# Mutating a nanobody against a TfoX N-terminal domain

The target was a TfoX N-terminal domain-containing protein from Myxococcia.

Target sequence: MERPSPETVAYYESALPDDPRSKPGQMFGHPCAYVNGNMFFGTFAQTVVARVGTERADELAAQDLRVFVPMSGRVWKEYVQVDRDEVPVERLRVLALEALEHTASLPPKAKKKAATKKAATKKAATKKAATKR

Starting nanobody, numbered sequentially: DVQLVESGGGLVQPGGSLRLSCAASGDLSGVLGMGWYRQAPGKQRELVATIFSNGSTDYADSVKGRFTISRDNAKNTVYLQMNSLRPEDTAVYYCNADFDPESDRENQYWGQGTLVTVSS

Co-folded model of the target and the binder:
């Protein structure tokens, strides 16, 4: 999976909401943003993805965006995928705000401590918060 | 839940080799991939290698040709074979697993880290 180009990262960053709930992160080296521990907006190769919810994602995909199918072929049904050369940054900003609001309404993910050094003898901190749906 | 336990770190001379292991336990349904990150003193944590659920792999440019990530599904274990080690490979190496963000699971799980020191 290729890394996002500087142009793709700039496109993504120009649309990040100026909102204190938005927290930066990464997923396999791809910049993304979280609200309450849930990813709402991010990069994937040379595209940008936004979590708008299943119904809204279907509506947008029926119009002019695409459902998001990552490398495994599984559809992430709440997400749409955006091509930089087809969607102007102004529209991406609106989409990012919509994604933030949708995703902020979801239940928060439980905090999991990353196992840190010094705890080499103790890594039991990984506990369920994540369960199968 | 999911737990990741790294092993195999140690002290090695430049040009040497080490094999790291990351044993995963718990329910791995929905896993997108597993990988290795490293953090050297005074630096940010950086992605080293990833093996995705479909078997494809990705590597940081700095380790291509020297490091190989592999997986044994029967043991739920991911390996990082590190050859031609250099002093700049000195770091704490962390195993990571990323999960489908639409699941109820945490987005990511991390191991405790294993120290690799490459020193003449």
């Amino acid at each position: 999976m290729e890394r996002p180009s500087p142009e793709t990262v700039a496109y993504y960053e120009s649309a990040l909401p100026d909102d204190p709930r938005s927290k930066p992160g990464q997923m396999f080296g791809h910049p993304c943003a979280y609200v309450n521990g849930n990813m709402f907006f991010g990069t994937f190769a040379q595209t940008v993805v936004a979590r708008v919810g299943t119904e809204r994602a279907d509506e947008l995909a029926a119009q002019d965006l695409r459902v998001f199918v990552p490398m495994s072929g599984r559809v992430w049904k709440e997400y749409v995928q955006v091509d930089r050369d087809e969607v102007p940054v102004e529209r991406l900003r609106v989409l990012a705000l919509e994604a933030l609001e949708h995703t902020a309404s979801l239940p928060p993910k439980a905090k999991k401590k990353a196992a840190t050094k010094k705890a080499a003898t103790k890594k039991a901190a990984t506990k369920k918060a994540a369960t199968k749906r | 839940d999911v737990q990741l336990v790294e092993s195999g770190g140690g002290l090695v001379q430049p040009g040497g080799s080490l094999r790291l292991s990351c044993a995963a336990s718990g329910d791995l349904s929905g896993v997108l991939g597993m990988g290795w990150y490293r953090q050297a003193p005074g630096k940010q944590r950086e992605l080293v290698a990833t093996i995705f659920s479909n078997g494809s792999t990705d590597y940081a440019d700095s380790v291509k040709g020297r490091f190989t990530i592999s997986r044994d599904n029967a043991k739920n274990t991911v390996y990082l074979q590190m050859n031609s080690l250099r002093p700049e490979d000195t770091a704490v190496y962390y195993c990571n697993a990323d999960f489908d963000p639409e699941s109820d699971r945490e987005n990511q799980y991390w191991g405790q880290g294993t120290l690799v020191t490459v020193s003449s």

All structures and binding effects described here were computed rather than measured.

## 1. Binder positions 54 and 104

The call for p.Asn54Tyr with p.Asp104Tyr was that predicted binding fell sharply. In the parent, binder Asn54 in CDR2 hydrogen-bonded to the backbone of target Met71, while Asp104 in CDR3 had no steady partner. The mutant could not be placed reliably. Tyrosine may have been too bulky to preserve that bond, but neither mutation was tested alone.

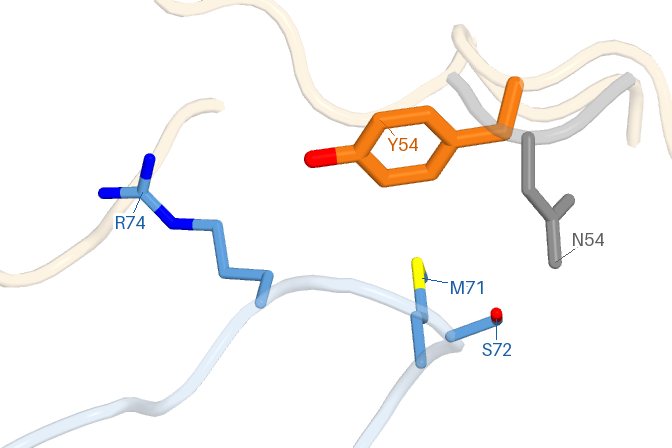
Binder p.Asn54Tyr near target Met71, Ser72 and Arg74, with the old side chain gray, the new one orange and target residues blue. Each close-up shows one of several predicted models, with close polar atoms joined by dashes; the text follows the consensus of the predictions, so the two can differ.

## 2. Binder positions 104 and 106

The pair p.Asp104Ser and p.Glu106Trp was judged destabilizing for modelled binding. Binder Glu106 in CDR3 had rested against target Lys112, and no dependable arrangement emerged after mutation. Removing two acids near a lysine-rich stretch of the target plausibly cost electrostatic attraction.

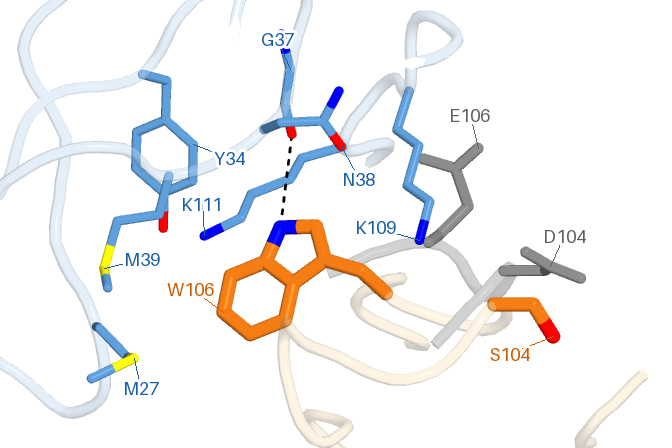
Binder p.Glu106Trp and p.Asp104Ser, with target residues including Tyr34, Lys109 and Lys111.

## 3. Binder positions 98 and 105

When p.Asp98Glu and p.Arg105Ser were introduced, predicted binding hardly changed. In CDR3, Asp98 had touched target Phe28; the longer glutamate also reached target Met27 and hydrogen-bonded to the Phe28 backbone. Binder residue 105 kept its main-chain bond to target Lys109. However, the binder shifted, losing a bond to target Met71 and packing against target Tyr34, which perhaps offset the gains. The starting design remained the parent.

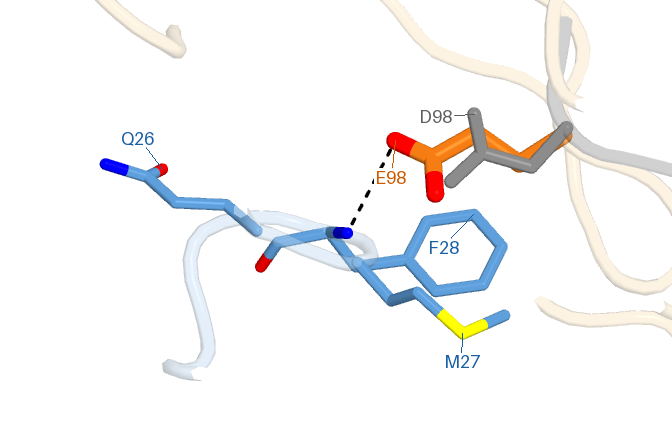
Binder p.Asp98Glu beside target Gln26, Met27 and Phe28.

## 4. Binder positions 52 and 98

For p.Phe52Asp with p.Asp98Glu, computed binding went up. Phe52 in CDR2 had lain against target Met1, Phe28 and Met71, whereas aspartate only grazed Met71. Binder Glu98 again engaged target Met27 and the Phe28 backbone. As the binder shifted, its Leu32 reached target Arg74 and its framework Tyr37 bonded to the backbone of target Gly29, although its Asn54 lost the bond to Met71.

Removing the ring may have let the binder settle more favorably, but p.Phe52Asp was not isolated. This design became the parent.

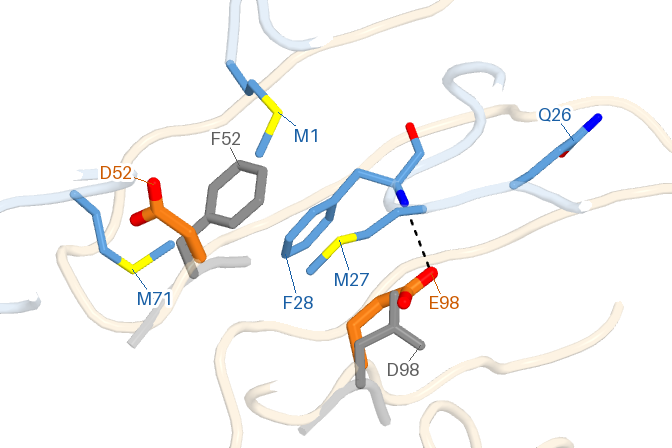
Binder p.Asp98Glu and p.Phe52Asp with target Met1, Gln26, Met27, Phe28 and Met71.

## 5. Binder positions 30, 33 and 101

The verdict on p.Gly30Ser, p.Gly33Asp and p.Pro101Ser was strong destabilization of the predicted complex. The two CDR1 glycines had brushed target Arg74 and Phe28, respectively, and Pro101 in CDR3 had sat against target Trp76 and Tyr79. No credible binding geometry remained. Serine may have loosened CDR3, or aspartate may have crowded a charge against Phe28.

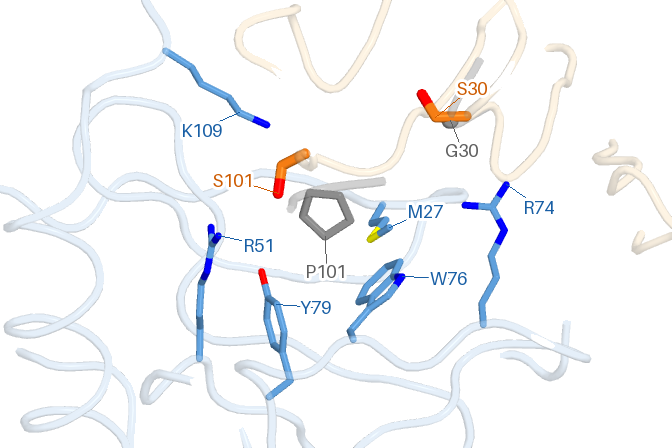
Binder p.Pro101Ser and p.Gly30Ser, laid onto the parent's pose, with target Arg74, Trp76 and Tyr79.

## 6. Binder positions 102 and 106

Introducing p.Glu102Asn and p.Glu106Gln severely impaired predicted binding. Glu102 in CDR3 had packed against target Trp76, Glu78 and Tyr79 and hydrogen-bonded to the backbone of target Lys77 and Glu78; binder Glu106 made only glancing contacts. The mutant's placement was uncertain. Those bonds probably mattered more than relief from the like charge of Glu78.

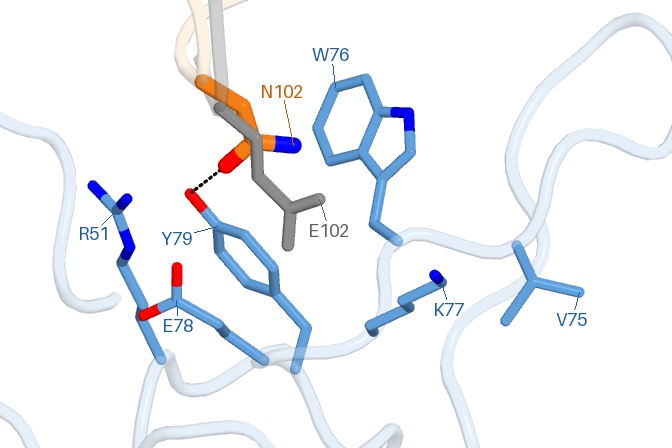
Binder p.Glu102Asn beside target Trp76, Lys77, Glu78 and Tyr79.

## 7. Binder positions 100 and 102

With p.Asp100Gln and p.Glu102Ile, expected binding dropped steeply. Binder Asp100 had both touched and hydrogen-bonded to target Trp76, and an isoleucine side chain could not accept the bonds made by binder Glu102. Either change might explain why no trustworthy complex emerged.

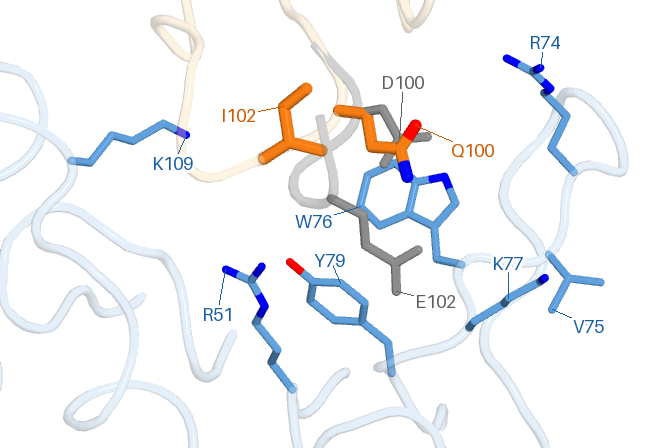
Binder p.Glu102Ile and p.Asp100Gln with target Arg74, Trp76, Lys77 and Tyr79.

## 8. Binder positions 32, 101 and 106

Together, p.Leu32Ala, p.Pro101Lys and p.Glu106Tyr were highly destabilizing for modelled binding. Leu32 in CDR1 had spanned target Phe28, Met71, Arg74 and Trp76, a patch that alanine was probably too small to cover. Lysine replaced the binder's compact proline with a flexible cation, while tyrosine replaced a lightly engaged acid. Without a reliable structure, their effects could not be separated.

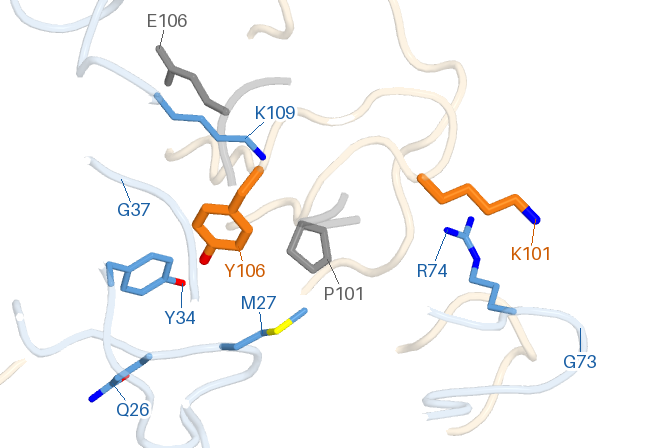
Binder p.Glu106Tyr and p.Pro101Lys, laid onto the parent's pose, with target Met27, Tyr34, Arg74 and Lys109.

## 9. Binder positions 30, 98 and 101

When p.Gly30Arg, p.Glu98Phe and p.Pro101Gly were introduced, the prediction was a large impairment of binding. The binder found no convincing orientation. Phenylalanine could not reproduce the side-chain bond from binder Glu98 to target Phe28, glycine lacked proline's packing surface, and arginine may have repelled target Arg74.

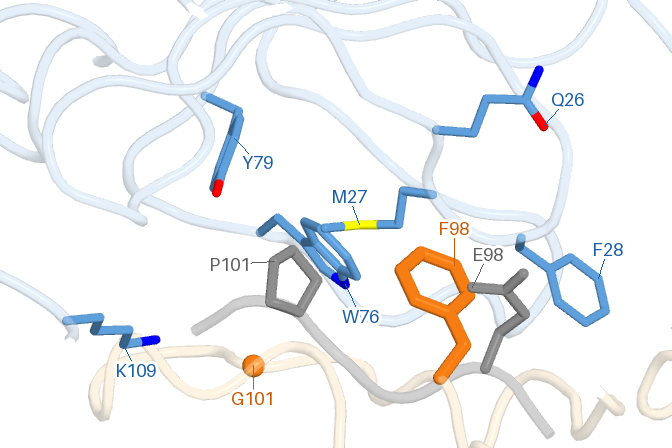
Binder p.Glu98Phe and p.Pro101Gly with target Met27, Phe28, Trp76 and Tyr79.

## 10. Binder positions 56 and 101

The call for p.Ser56Gly with p.Pro101Leu was much weaker predicted binding. Ser56 in CDR2 had only skimmed target Met1, while binder Pro101 lay against target Trp76 and Tyr79. Leucine was also nonpolar, yet the complex became ill-defined, suggesting that proline's shape or rigidity mattered.

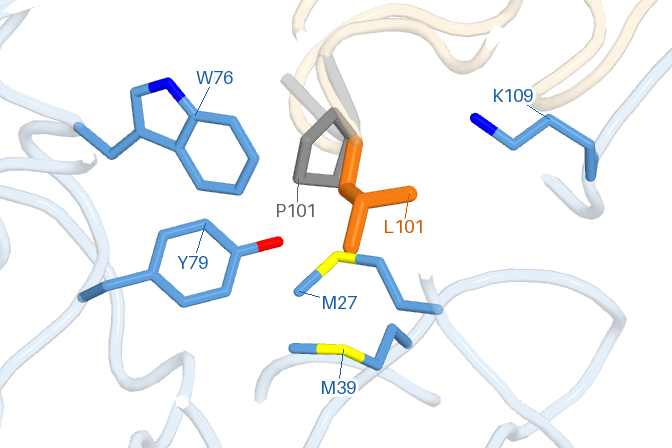
Binder p.Pro101Leu with target Met27, Trp76, Tyr79 and Lys109.

## 11. Binder positions 32, 102 and 106

The combination p.Leu32Gln, p.Glu102Asp and p.Glu106Pro greatly destabilized the computed complex, leaving its geometry unresolved. Binder Asp102 kept the charge but may have fallen short of the backbone of target Lys77 and Glu78. A polar glutamine against target Phe28 and Trp76, or another proline constraining CDR3, could also have contributed.

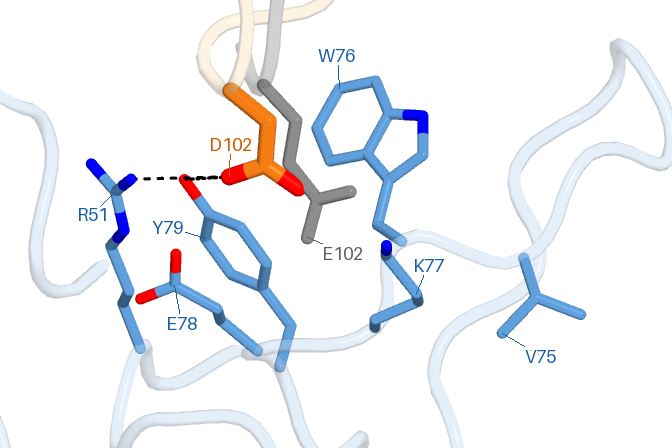
Binder p.Glu102Asp beside target Trp76, Lys77, Glu78 and Tyr79.

## 12. Binder positions 53 and 54

Introducing p.Ser53Arg and p.Asn54Ser left predicted binding about the same. Both CDR2 positions stayed marginal, with Arg53 near target Met71 and Ser54 near target Ser72. Contacts elsewhere with target Arg74 and Gly29 disappeared, so contacts alone did not explain the tolerance. Design 4 remained the parent.

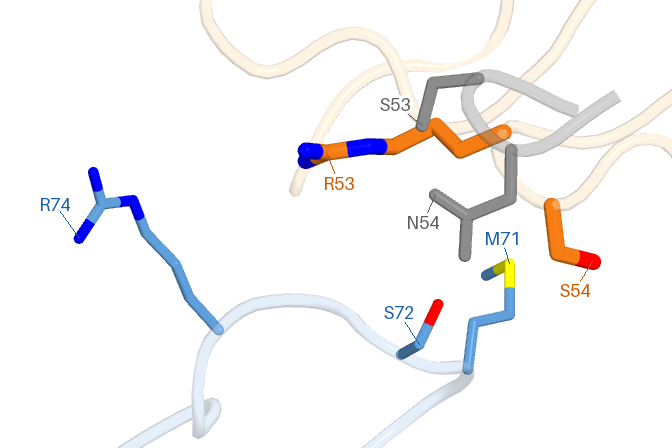
Binder p.Ser53Arg and p.Asn54Ser near target Met71, Ser72 and Arg74.

## 13. Binder positions 53 and 54

For p.Ser53Gly with p.Asn54Asp, modelled binding rose. Binder Asp54 turned a faint contact into a hydrogen bond with the backbone of target Ser72. Binder Gly53 still grazed target Met71, and binder Asp52 gained packing against target Phe28. Carboxylates are good acceptors for backbone amides, and glycine may have eased the approach. Both mutations were carried forward.

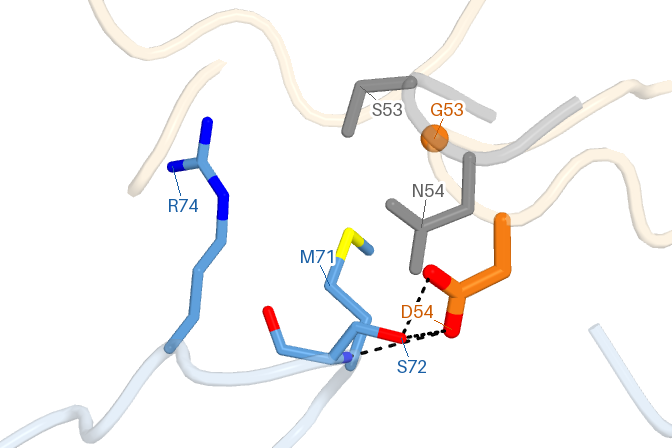
Binder p.Asn54Asp and p.Ser53Gly near target Met71, Ser72 and Arg74.

## 14. Binder positions 56, 57 and 99

The set p.Ser56Gly, p.Thr57Phe and p.Phe99Leu was judged stabilizing for predicted binding. Binder Ser56 had bonded to the backbone of target Met1; glycine did so through its own main chain. Binder Phe57 lightly touched target Met1 and Glu2, and binder Leu99 gave up a faint contact with target Met27.

Binder Asp58 gained packing and a hydrogen bond with target His30, while binder Asp100 lost a salt bridge to target Arg74. The benefit may have come from an adjustment of CDR2, though no single mutation could be credited. This design became the parent.

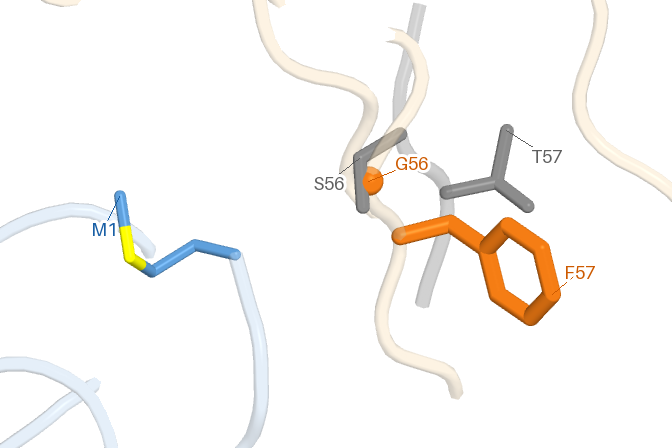
Binder p.Ser56Gly and p.Thr57Phe beside target Met1.

## 15. Binder positions 30 and 57

When p.Gly30Ser and p.Phe57Tyr were introduced, computed binding was essentially unchanged. Binder residue 30 still brushed target Arg74, and residue 57 target Met1 and Glu2, so both apparently had room for a hydroxyl. Binder Asp100 regained its salt bridge to Arg74 without evident benefit, and the parent was retained.

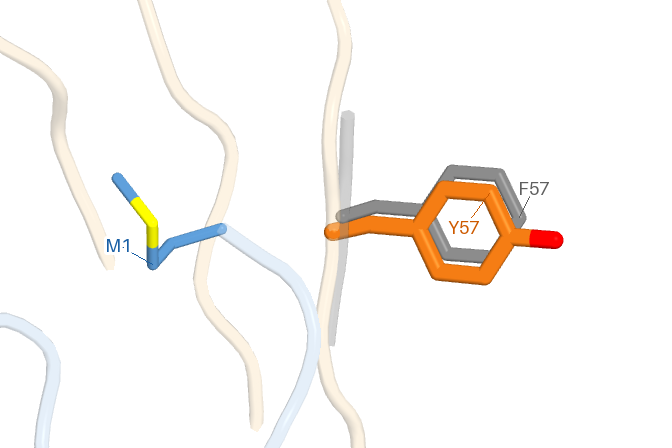
Binder p.Phe57Tyr beside target Met1.

## 16. Binder positions 52 and 98

The call for the reversions p.Asp52Phe and p.Glu98Asp was a steep fall in predicted binding. Binder Phe52 packed against target Met1, Phe28 and Met71 but lacked the bond that aspartate had by then formed to the Met1 backbone. Binder Asp98 lost both target Met27 and the bond to the Phe28 backbone.

CDR1 also lost contacts with target Met71 and Arg74, although binder Asp100 recovered its salt bridge. The result supported Asp52 and Glu98 as a pair, without separating them.

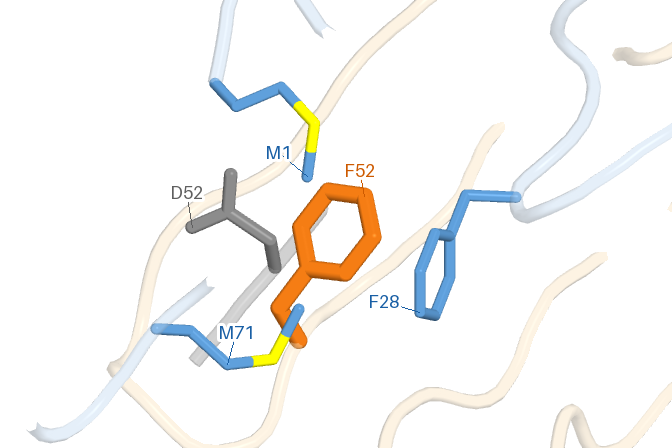
Binder p.Asp52Phe with target Met1, Phe28 and Met71.

## What the target favored

Design 14 was the best overall, with a confidently modelled interface and far better predicted binding than the start. It carried p.Phe52Asp, p.Ser53Gly, p.Asn54Asp, p.Ser56Gly, p.Thr57Phe, p.Asp98Glu and p.Phe99Leu.

Final sequence: DVQLVESGGGLVQPGGSLRLSCAASGDLSGVLGMGWYRQAPGKQRELVATIDGDGGFDYADSVKGRFTISRDNAKNTVYLQMNSLRPEDTAVYYCNAELDPESDRENQYWGQGTLVTVSS

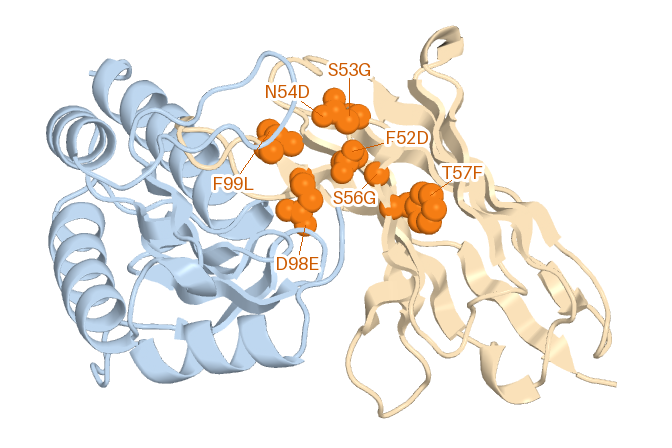
The whole final complex, with the target pale blue, the binder pale orange and side chains differing from the start as orange spheres.

The predictions favored acidic side chains long enough to reach exposed target backbone: binder Asp52 to target Met1, Asp54 to Ser72, Glu98 to Phe28, and Glu102 to Lys77 and Glu78. They also favored compact nonpolar packing, with binder Leu32 against target Phe28, Met71 and Trp76, and binder Pro101 against target Trp76 and Tyr79. In CDR2, glycines at 53 and 56 accompanied gains, and Asp58 engaged target Arg3 and His30.

The predictions argued against restoring Phe52 with Asp98, placing aromatics at binder positions 54 or 106, and replacing binder Leu32, Pro101 or Glu102. Because every design combined mutations, each single-position preference remained an inference.